# Tuning a nanobody against a Streptomyces SH3 domain

The target is an SH3 domain-containing protein from Streptomyces, possibly just one domain of it.

Target sequence: MGAGIATAPTASAASLPKSCIPAYGVPNKATEAVNLRSGPGTKYKSLGILSKGTRFTPSCMTKGASWLYGKVGNGPNKGKNGWVYGAYMKQAV

Starting nanobody, numbered sequentially along the chain: QVQLQESGGGLVQPGGSLRLSCAASGSISSINAMGWYRQTPGNQRELVATITSDGEAQYADSLKGRFTISRENAENTVYLQMNSLKPEDTAIYYCKYLSFNYFGLFYDYWGQGTQVTVSS

All structures and binding effects described here were predicted by computer, not measured at the bench.

## 1. Serine in place of Thr50

With serine in place of Thr50 in CDR2, the nanobody ranked far worse than the starting design. Threonine had made side-chain and backbone hydrogen bonds to target Tyr85 and rested against Ala87. Serine kept the backbone bond and touched Tyr85, but lost the rest. Threonine's methyl group probably both filled space and oriented the hydroxyl.

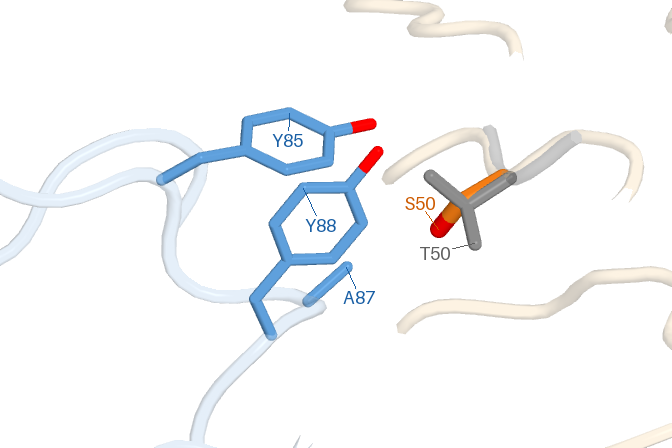
Serine in place of Thr50, with the old side chain gray, the new one orange, and target Tyr85, Ala87 and Tyr88 blue. In every panel, a dashed line is a polar contact in that particular model; the text goes by what most predictions agree on, which may be fewer bonds.

## 2. Arginine in place of Tyr107

Arginine in place of Tyr107 in CDR3 left the ranking about the same. Tyrosine had leaned on target Gln91, whereas arginine found no lasting partner, and binder Tyr102 lost its backbone bond to target Tyr24. The ring at 107 seemed dispensable, but the starting design remained the current lead.

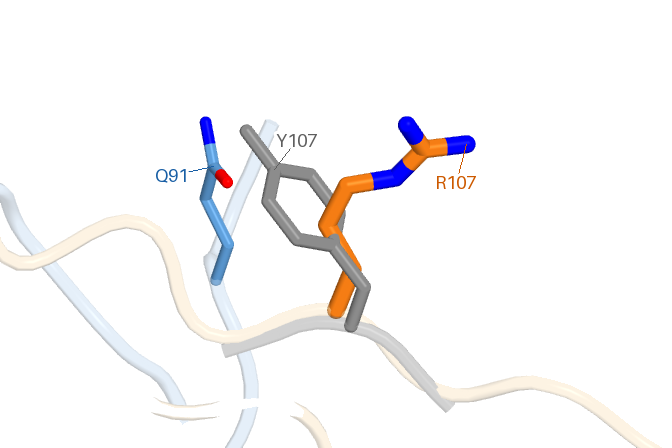
Arginine in place of Tyr107, near target Gln91.

## 3. Tyrosine in place of Phe106

Tyrosine in place of Phe106 in CDR3 made a much poorer predicted binder. Phenylalanine had nestled against target Asn28 and Leu68 while its backbone hydrogen-bonded to that of Gln91. The variant could not be placed reliably on the target. The added hydroxyl may have lacked room or a bonding partner.

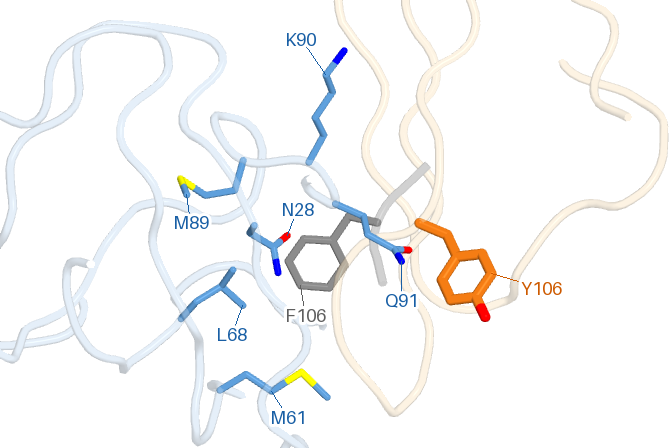
Tyrosine in place of Phe106, among target residues including Asn28, Leu68 and Gln91.

## 4. Aspartate in place of Tyr107

The variant with aspartate in place of Tyr107 ranked worse. Like arginine, aspartate gave up the contact with target Gln91. Binder Thr50, Tyr102 and Phe106 also lost touch with target Ala87, Ile21 and Asn28, respectively. Since arginine had been tolerated, these wider shifts seemed a likelier cause than the missing ring.

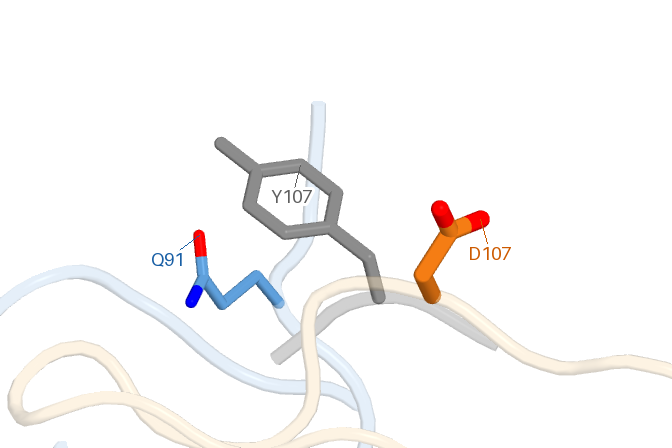
Aspartate in place of Tyr107, near target Gln91.

## 5. Mutations at Ala57, Phe103 and Leu105

Isoleucine in place of Ala57 in CDR2, with threonine in place of Phe103 and glycine in place of Leu105 in CDR3, gave a better predicted binder. It became the current lead.

Positions 57 and 105 still only grazed target Tyr85 and Gln91, respectively, and threonine took over phenylalanine's contact with Tyr24. Binder Thr50 traded its backbone bond to Tyr85 for packing against it. These modest shifts did not explain the gain, and no single mutation could be credited.

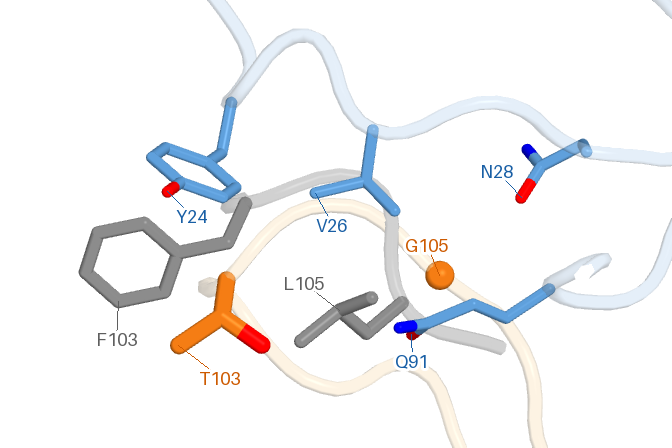
Threonine in place of Phe103 and glycine in place of Leu105, near target Tyr24, Val26, Asn28 and Gln91.

## 6. Mutations at Gln58, Gly105 and Phe106

Isoleucine in place of Gln58 in CDR2, together with leucine in place of both Gly105 and Phe106 in CDR3, ranked far worse. In the current lead, Gln58 lay against target Tyr85, Gly105 brushed Gln91, and Phe106 bonded to Gln91 backbone to backbone. The variant's binding geometry was too uncertain to assign blame.

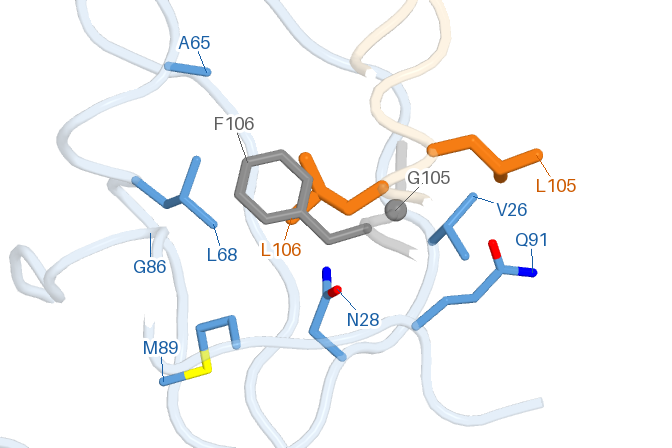
Leucine in place of Phe106 and Gly105, near target residues including Asn28, Leu68 and Gln91.

## 7. Tryptophan in place of Ala33

Tryptophan in place of Ala33 in CDR1 made binding much less likely, by the model. Alanine's methyl group had sat against target Ala87, and the variant had no dependable docked arrangement. Two alanines in contact imply closely apposed backbones, probably leaving no space for an indole ring.

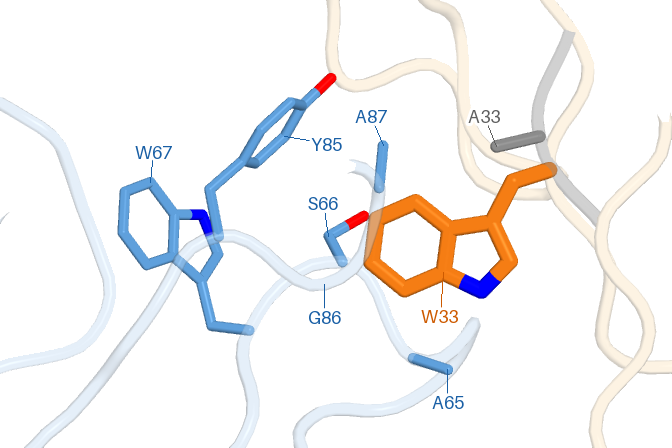
Tryptophan in place of Ala33, facing target residues including Tyr85, Gly86 and Ala87.

## 8. Phenylalanine in place of Gln58

Phenylalanine in place of Gln58 was predicted to bind far more weakly. Glutamine had rested on target Tyr85, but the model found no convincing fit for the variant. Although aromatic rings often pair well, this site may need glutamine's slim shape or polar tip.

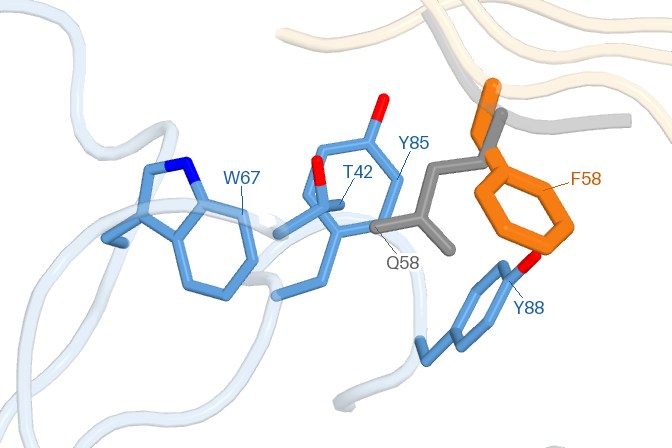
Phenylalanine in place of Gln58, near target Thr42, Trp67, Tyr85 and Tyr88.

## 9. Lysine in place of Tyr107

Lysine in place of Tyr107 ranked better and was carried forward in the current lead. Tyrosine had touched and hydrogen-bonded to target Gln91, while lysine made no persistent contact. Binder Tyr37 gained a hydrogen bond to target Glu32, and binder Ile31 slipped away from Ala65. Any benefit was probably indirect, and the contacts did not explain why lysine helped when arginine, on the starting design, had not.

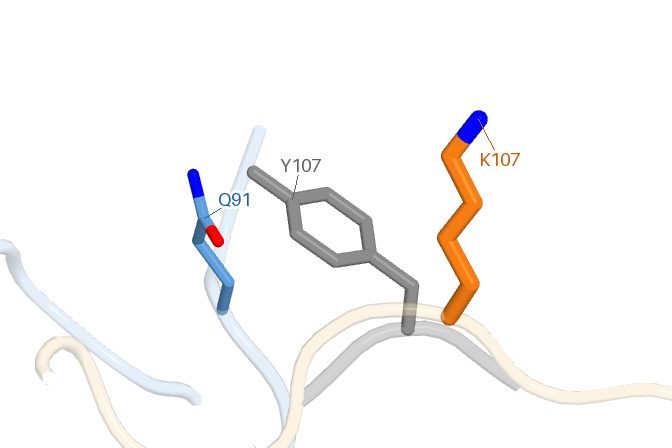
Lysine in place of Tyr107, near target Gln91.

## 10. Valine in place of Phe100

Valine in place of Phe100 in CDR3 gave a poorer predicted binder. It kept phenylalanine's contact with target Ala65 and added Met61, while binder Phe106 reached Leu68. However, binder Tyr37 lost its hydrogen bond to target Glu32. The short, branched side chain may have changed how the nanobody sat; new contacts alone did not ensure a better fit.

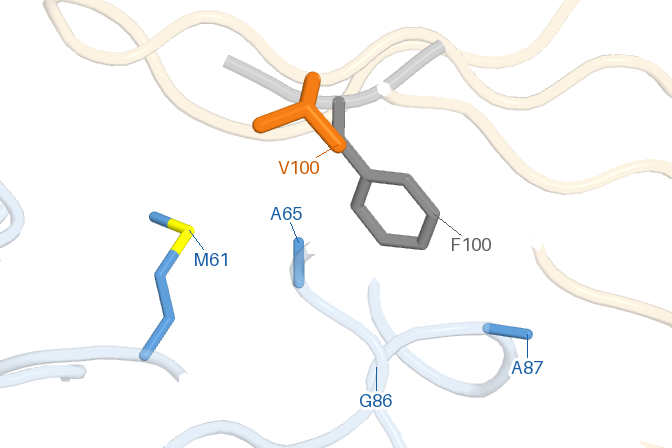
Valine in place of Phe100, near target Met61, Ala65, Gly86 and Ala87.

## 11. Threonine in place of Tyr59

The ranking hardly moved with threonine in place of Tyr59 in CDR2, so the current lead was kept. Tyrosine had only skimmed target Tyr88, and threonine had no regular contact, although binder Gln58 now met Tyr88. Position 59 appeared peripheral.

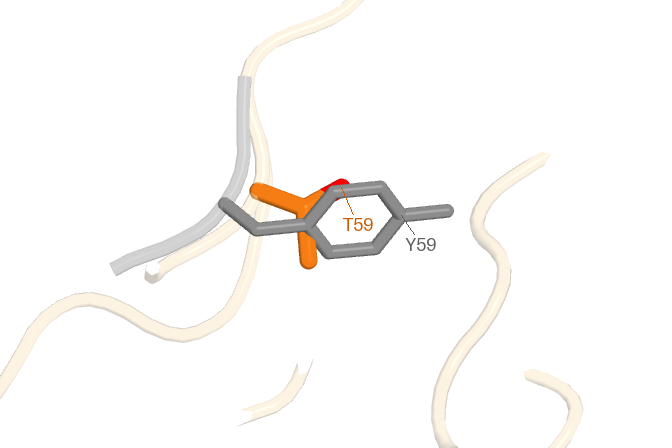
Threonine in place of Tyr59, with no target residue close enough to draw.

## 12. Tyrosine in place of Asp108

Tyrosine in place of Asp108 in CDR3 was predicted to bind more weakly. Aspartate had formed a salt bridge with target Lys90; tyrosine hydrogen-bonded to that lysine and lay against it. Binder Tyr37 and Gln58 gained packing with target Glu32 and Tyr88, respectively. Apparently none of this made up for losing the complementary charge.

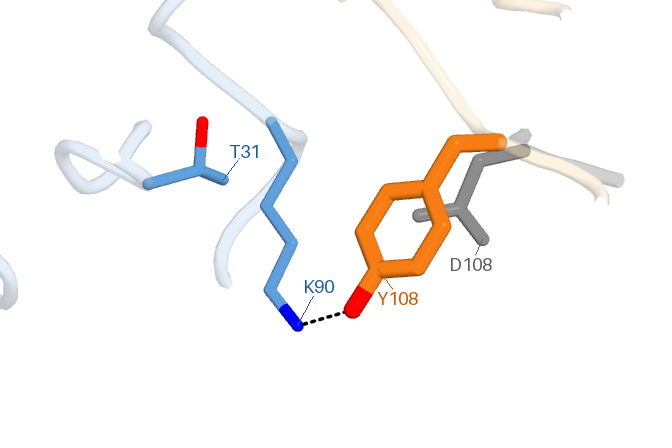
Tyrosine in place of Asp108, near target Thr31 and Lys90.

## 13. Phenylalanine in place of Leu98

Phenylalanine in place of Leu98 in CDR3 ranked far worse. Both side chains touched target Ala87, but the surroundings shifted. Binder Tyr37 replaced Leu47 in packing against target Glu32, binder Phe106 met Ala87, and binder Gly104 gained a backbone bond to Gln91. The larger ring probably forced its neighbours into a less favorable arrangement.

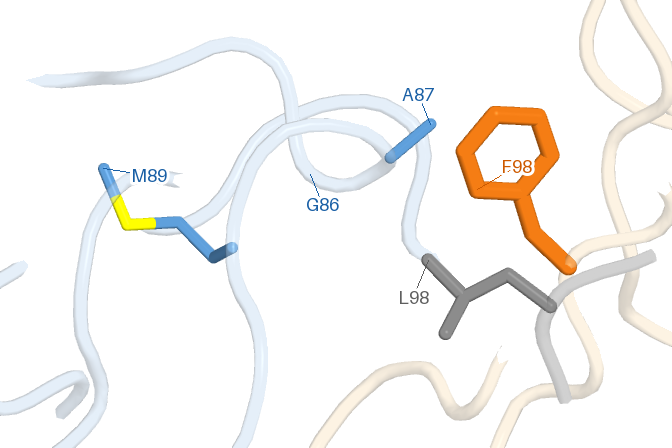
Phenylalanine in place of Leu98, near target Gly86, Ala87 and Met89.

## 14. Mutations at Ser53, Phe100 and Tyr102

Phenylalanine in place of Ser53 in CDR2, with leucine in place of Phe100 and arginine in place of Tyr102 in CDR3, ranked about level with the current lead and was not adopted.

Position 53 lost its faint contact with target Gly64, and leucine preserved the contact with Ala65. Where Tyr102 had only brushed target Tyr24 and Met61, arginine lay against Ile21 and Tyr24 and hydrogen-bonded to the backbones of Pro22 and Tyr24. Binder Thr50, Gln58 and Gly105 gained contacts too. Gains and costs may have cancelled, but the mutations were not tested separately.

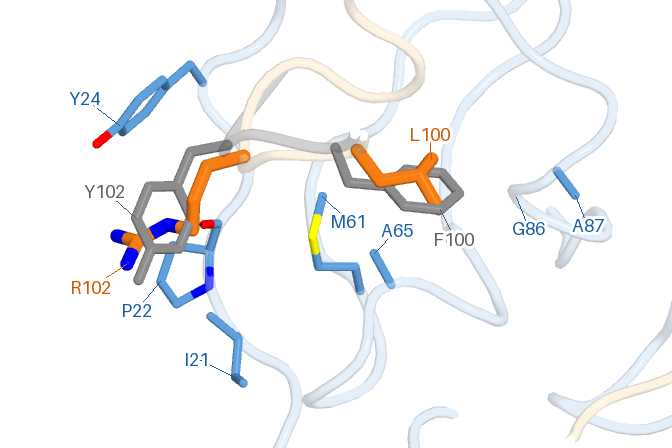
Arginine in place of Tyr102 and leucine in place of Phe100, near target residues including Ile21, Pro22, Tyr24 and Ala65.

## 15. Serine in place of Asp54

With serine in place of Asp54 in CDR2, the nanobody was less likely to bind, by the model. Both residues hydrogen-bonded to target Ser66, so the contacts did not explain the decline. A carboxylate may be the stronger acceptor here, or may benefit from nearby target Lys63.

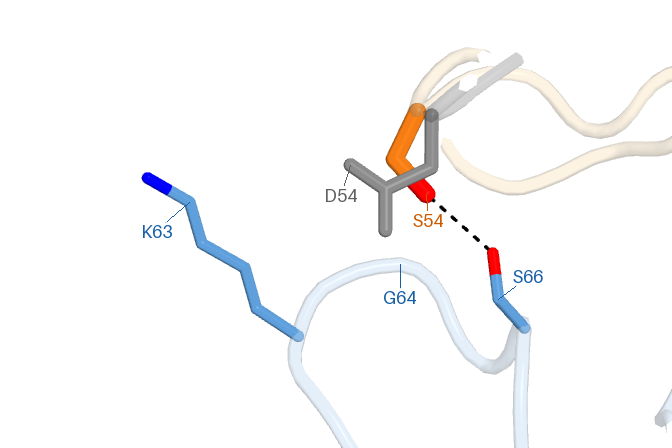
Serine in place of Asp54, near target Lys63, Gly64 and Ser66.

## 16. Tryptophan in place of Gln58

Tryptophan in place of Gln58 produced a much poorer predicted binder. Glutamine had lain against target Tyr85, whereas this variant, like the phenylalanine one, could not be docked with confidence. Bulky rings seemed ill suited to this already aromatic patch.

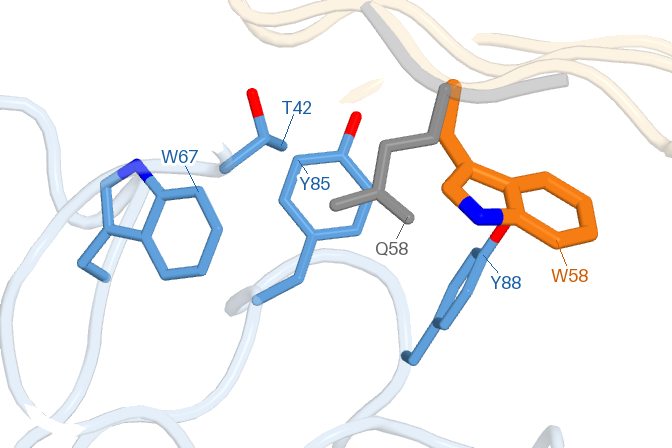
Tryptophan in place of Gln58, laid onto the earlier design's pose near target Thr42, Trp67, Tyr85 and Tyr88.

## 17. Tyrosine in place of Thr50

Tyrosine in place of Thr50 ranked far worse. Threonine had hydrogen-bonded to target Tyr85 and fitted against both Tyr85 and Ala87; the variant had no trustworthy placement. Tyrosine carries its hydroxyl much farther from the backbone. Together with the serine result, this suggested a site closely matched to threonine's size.

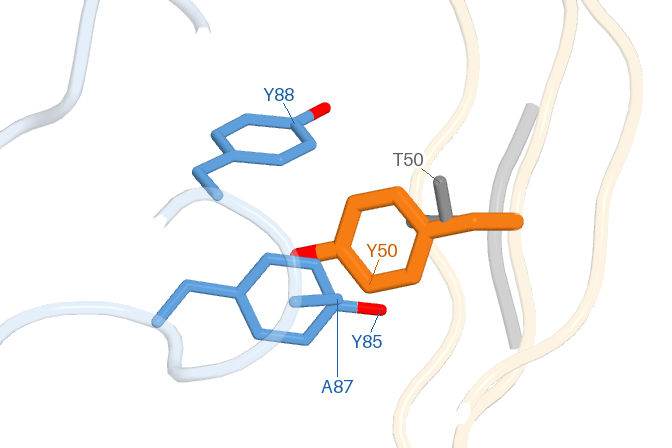
Tyrosine in place of Thr50, laid onto the earlier design's pose near target Tyr85, Ala87 and Tyr88.

## 18. Serine in place of Gly104

Serine in place of Gly104 in CDR3 was predicted to bind more tightly and joined the current lead. Glycine had made only glancing contact with target Asn28. Serine bonded to Asn28 through the backbone, and both touched and hydrogen-bonded to Gln91. A small hydroxyl side chain plausibly suited these polar amides while also steadying the loop.

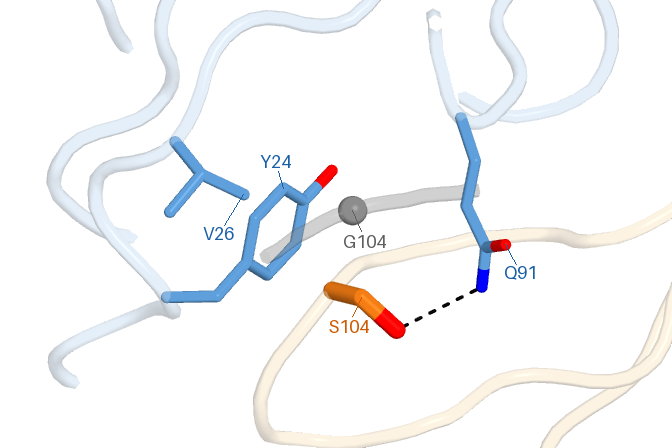
Serine in place of Gly104, with the old binder laid onto the new pose near target Tyr24, Val26 and Gln91.

## 19. Mutations at Gln58, Thr103 and Gly105

Methionine in place of Gln58, phenylalanine in place of Thr103 and leucine in place of Gly105 together ranked far worse.

Methionine kept glutamine's contacts with target Tyr85 and Tyr88 and added Thr42. Phenylalanine lay against Tyr24, which threonine had only grazed. Leucine lost glycine's backbone bond to Gln91 and merely brushed Val26. Binder Tyr37 and Ser104 lost hydrogen bonds to target Glu32 and Asn28, respectively, and binder Phe100 left Tyr24. Extra hydrophobic contact apparently could not offset these losses, though no one mutation could be blamed.

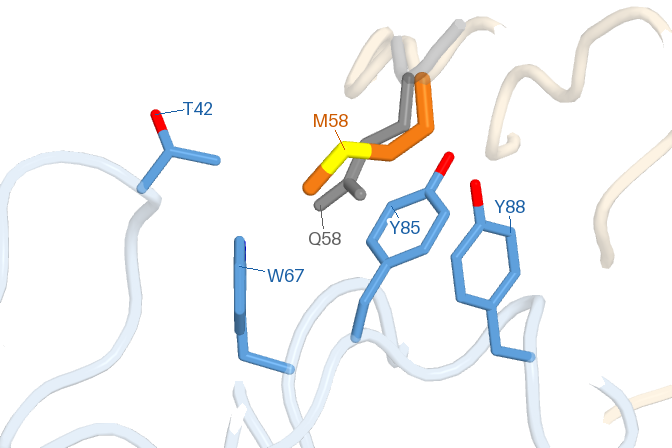
Methionine in place of Gln58, near target Thr42, Trp67, Tyr85 and Tyr88.

## What the predictions favor

The best design was variant 18, which ranked far better than the start and had a confidently predicted interface. It carried the mutations to Ile57, Thr103, Ser104, Gly105 and Lys107.

Final sequence: QVQLQESGGGLVQPGGSLRLSCAASGSISSINAMGWYRQTPGNQRELVATITSDGEIQYADSLKGRFTISRENAENTVYLQMNSLKPEDTAIYYCKYLSFNYTSGFKDYWGQGTQVTVSS

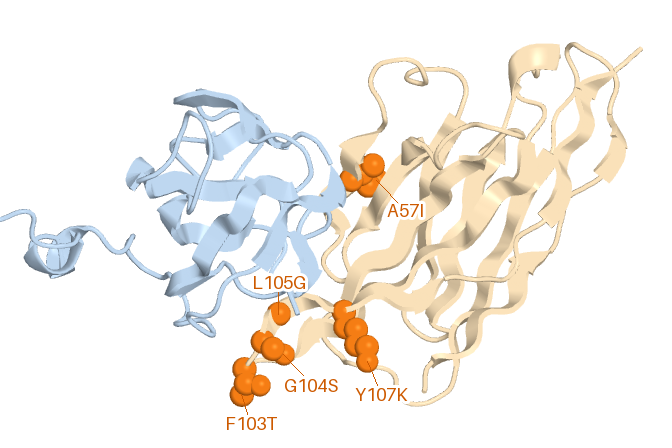
The whole final complex, with the target pale blue, the binder pale orange, and side chains that differ from the start as orange spheres.

The predictions favor a close fit around target Tyr85, Ala87 and Tyr88: threonine at binder position 50, glutamine at 58, leucine at 98 and a small residue at 33. Binder Thr52, Asp54 and Glu56 met target Ser66, while framework Tyr37 and Leu47 met Glu32, although only Asp54 among these was varied. Acidic side chains were preferred at 54 and at 108, opposite target Lys90.

In CDR3, the model favors phenylalanine at 106, phenylalanine over valine at 100, and serine at 104 beside target Asn28 and Gln91. Lysine was the preferred residue at 107, despite lacking a steady contact. Small residues at 103 and 105 accompanied better rankings, but were never tested alone.

The changes to avoid, according to these predictions, are aromatic rings at 33, 50, 58 or 98, shrinking Thr50, adding a hydroxyl to Phe106, placing aspartate at 107, and removing the charge at 54 or 108.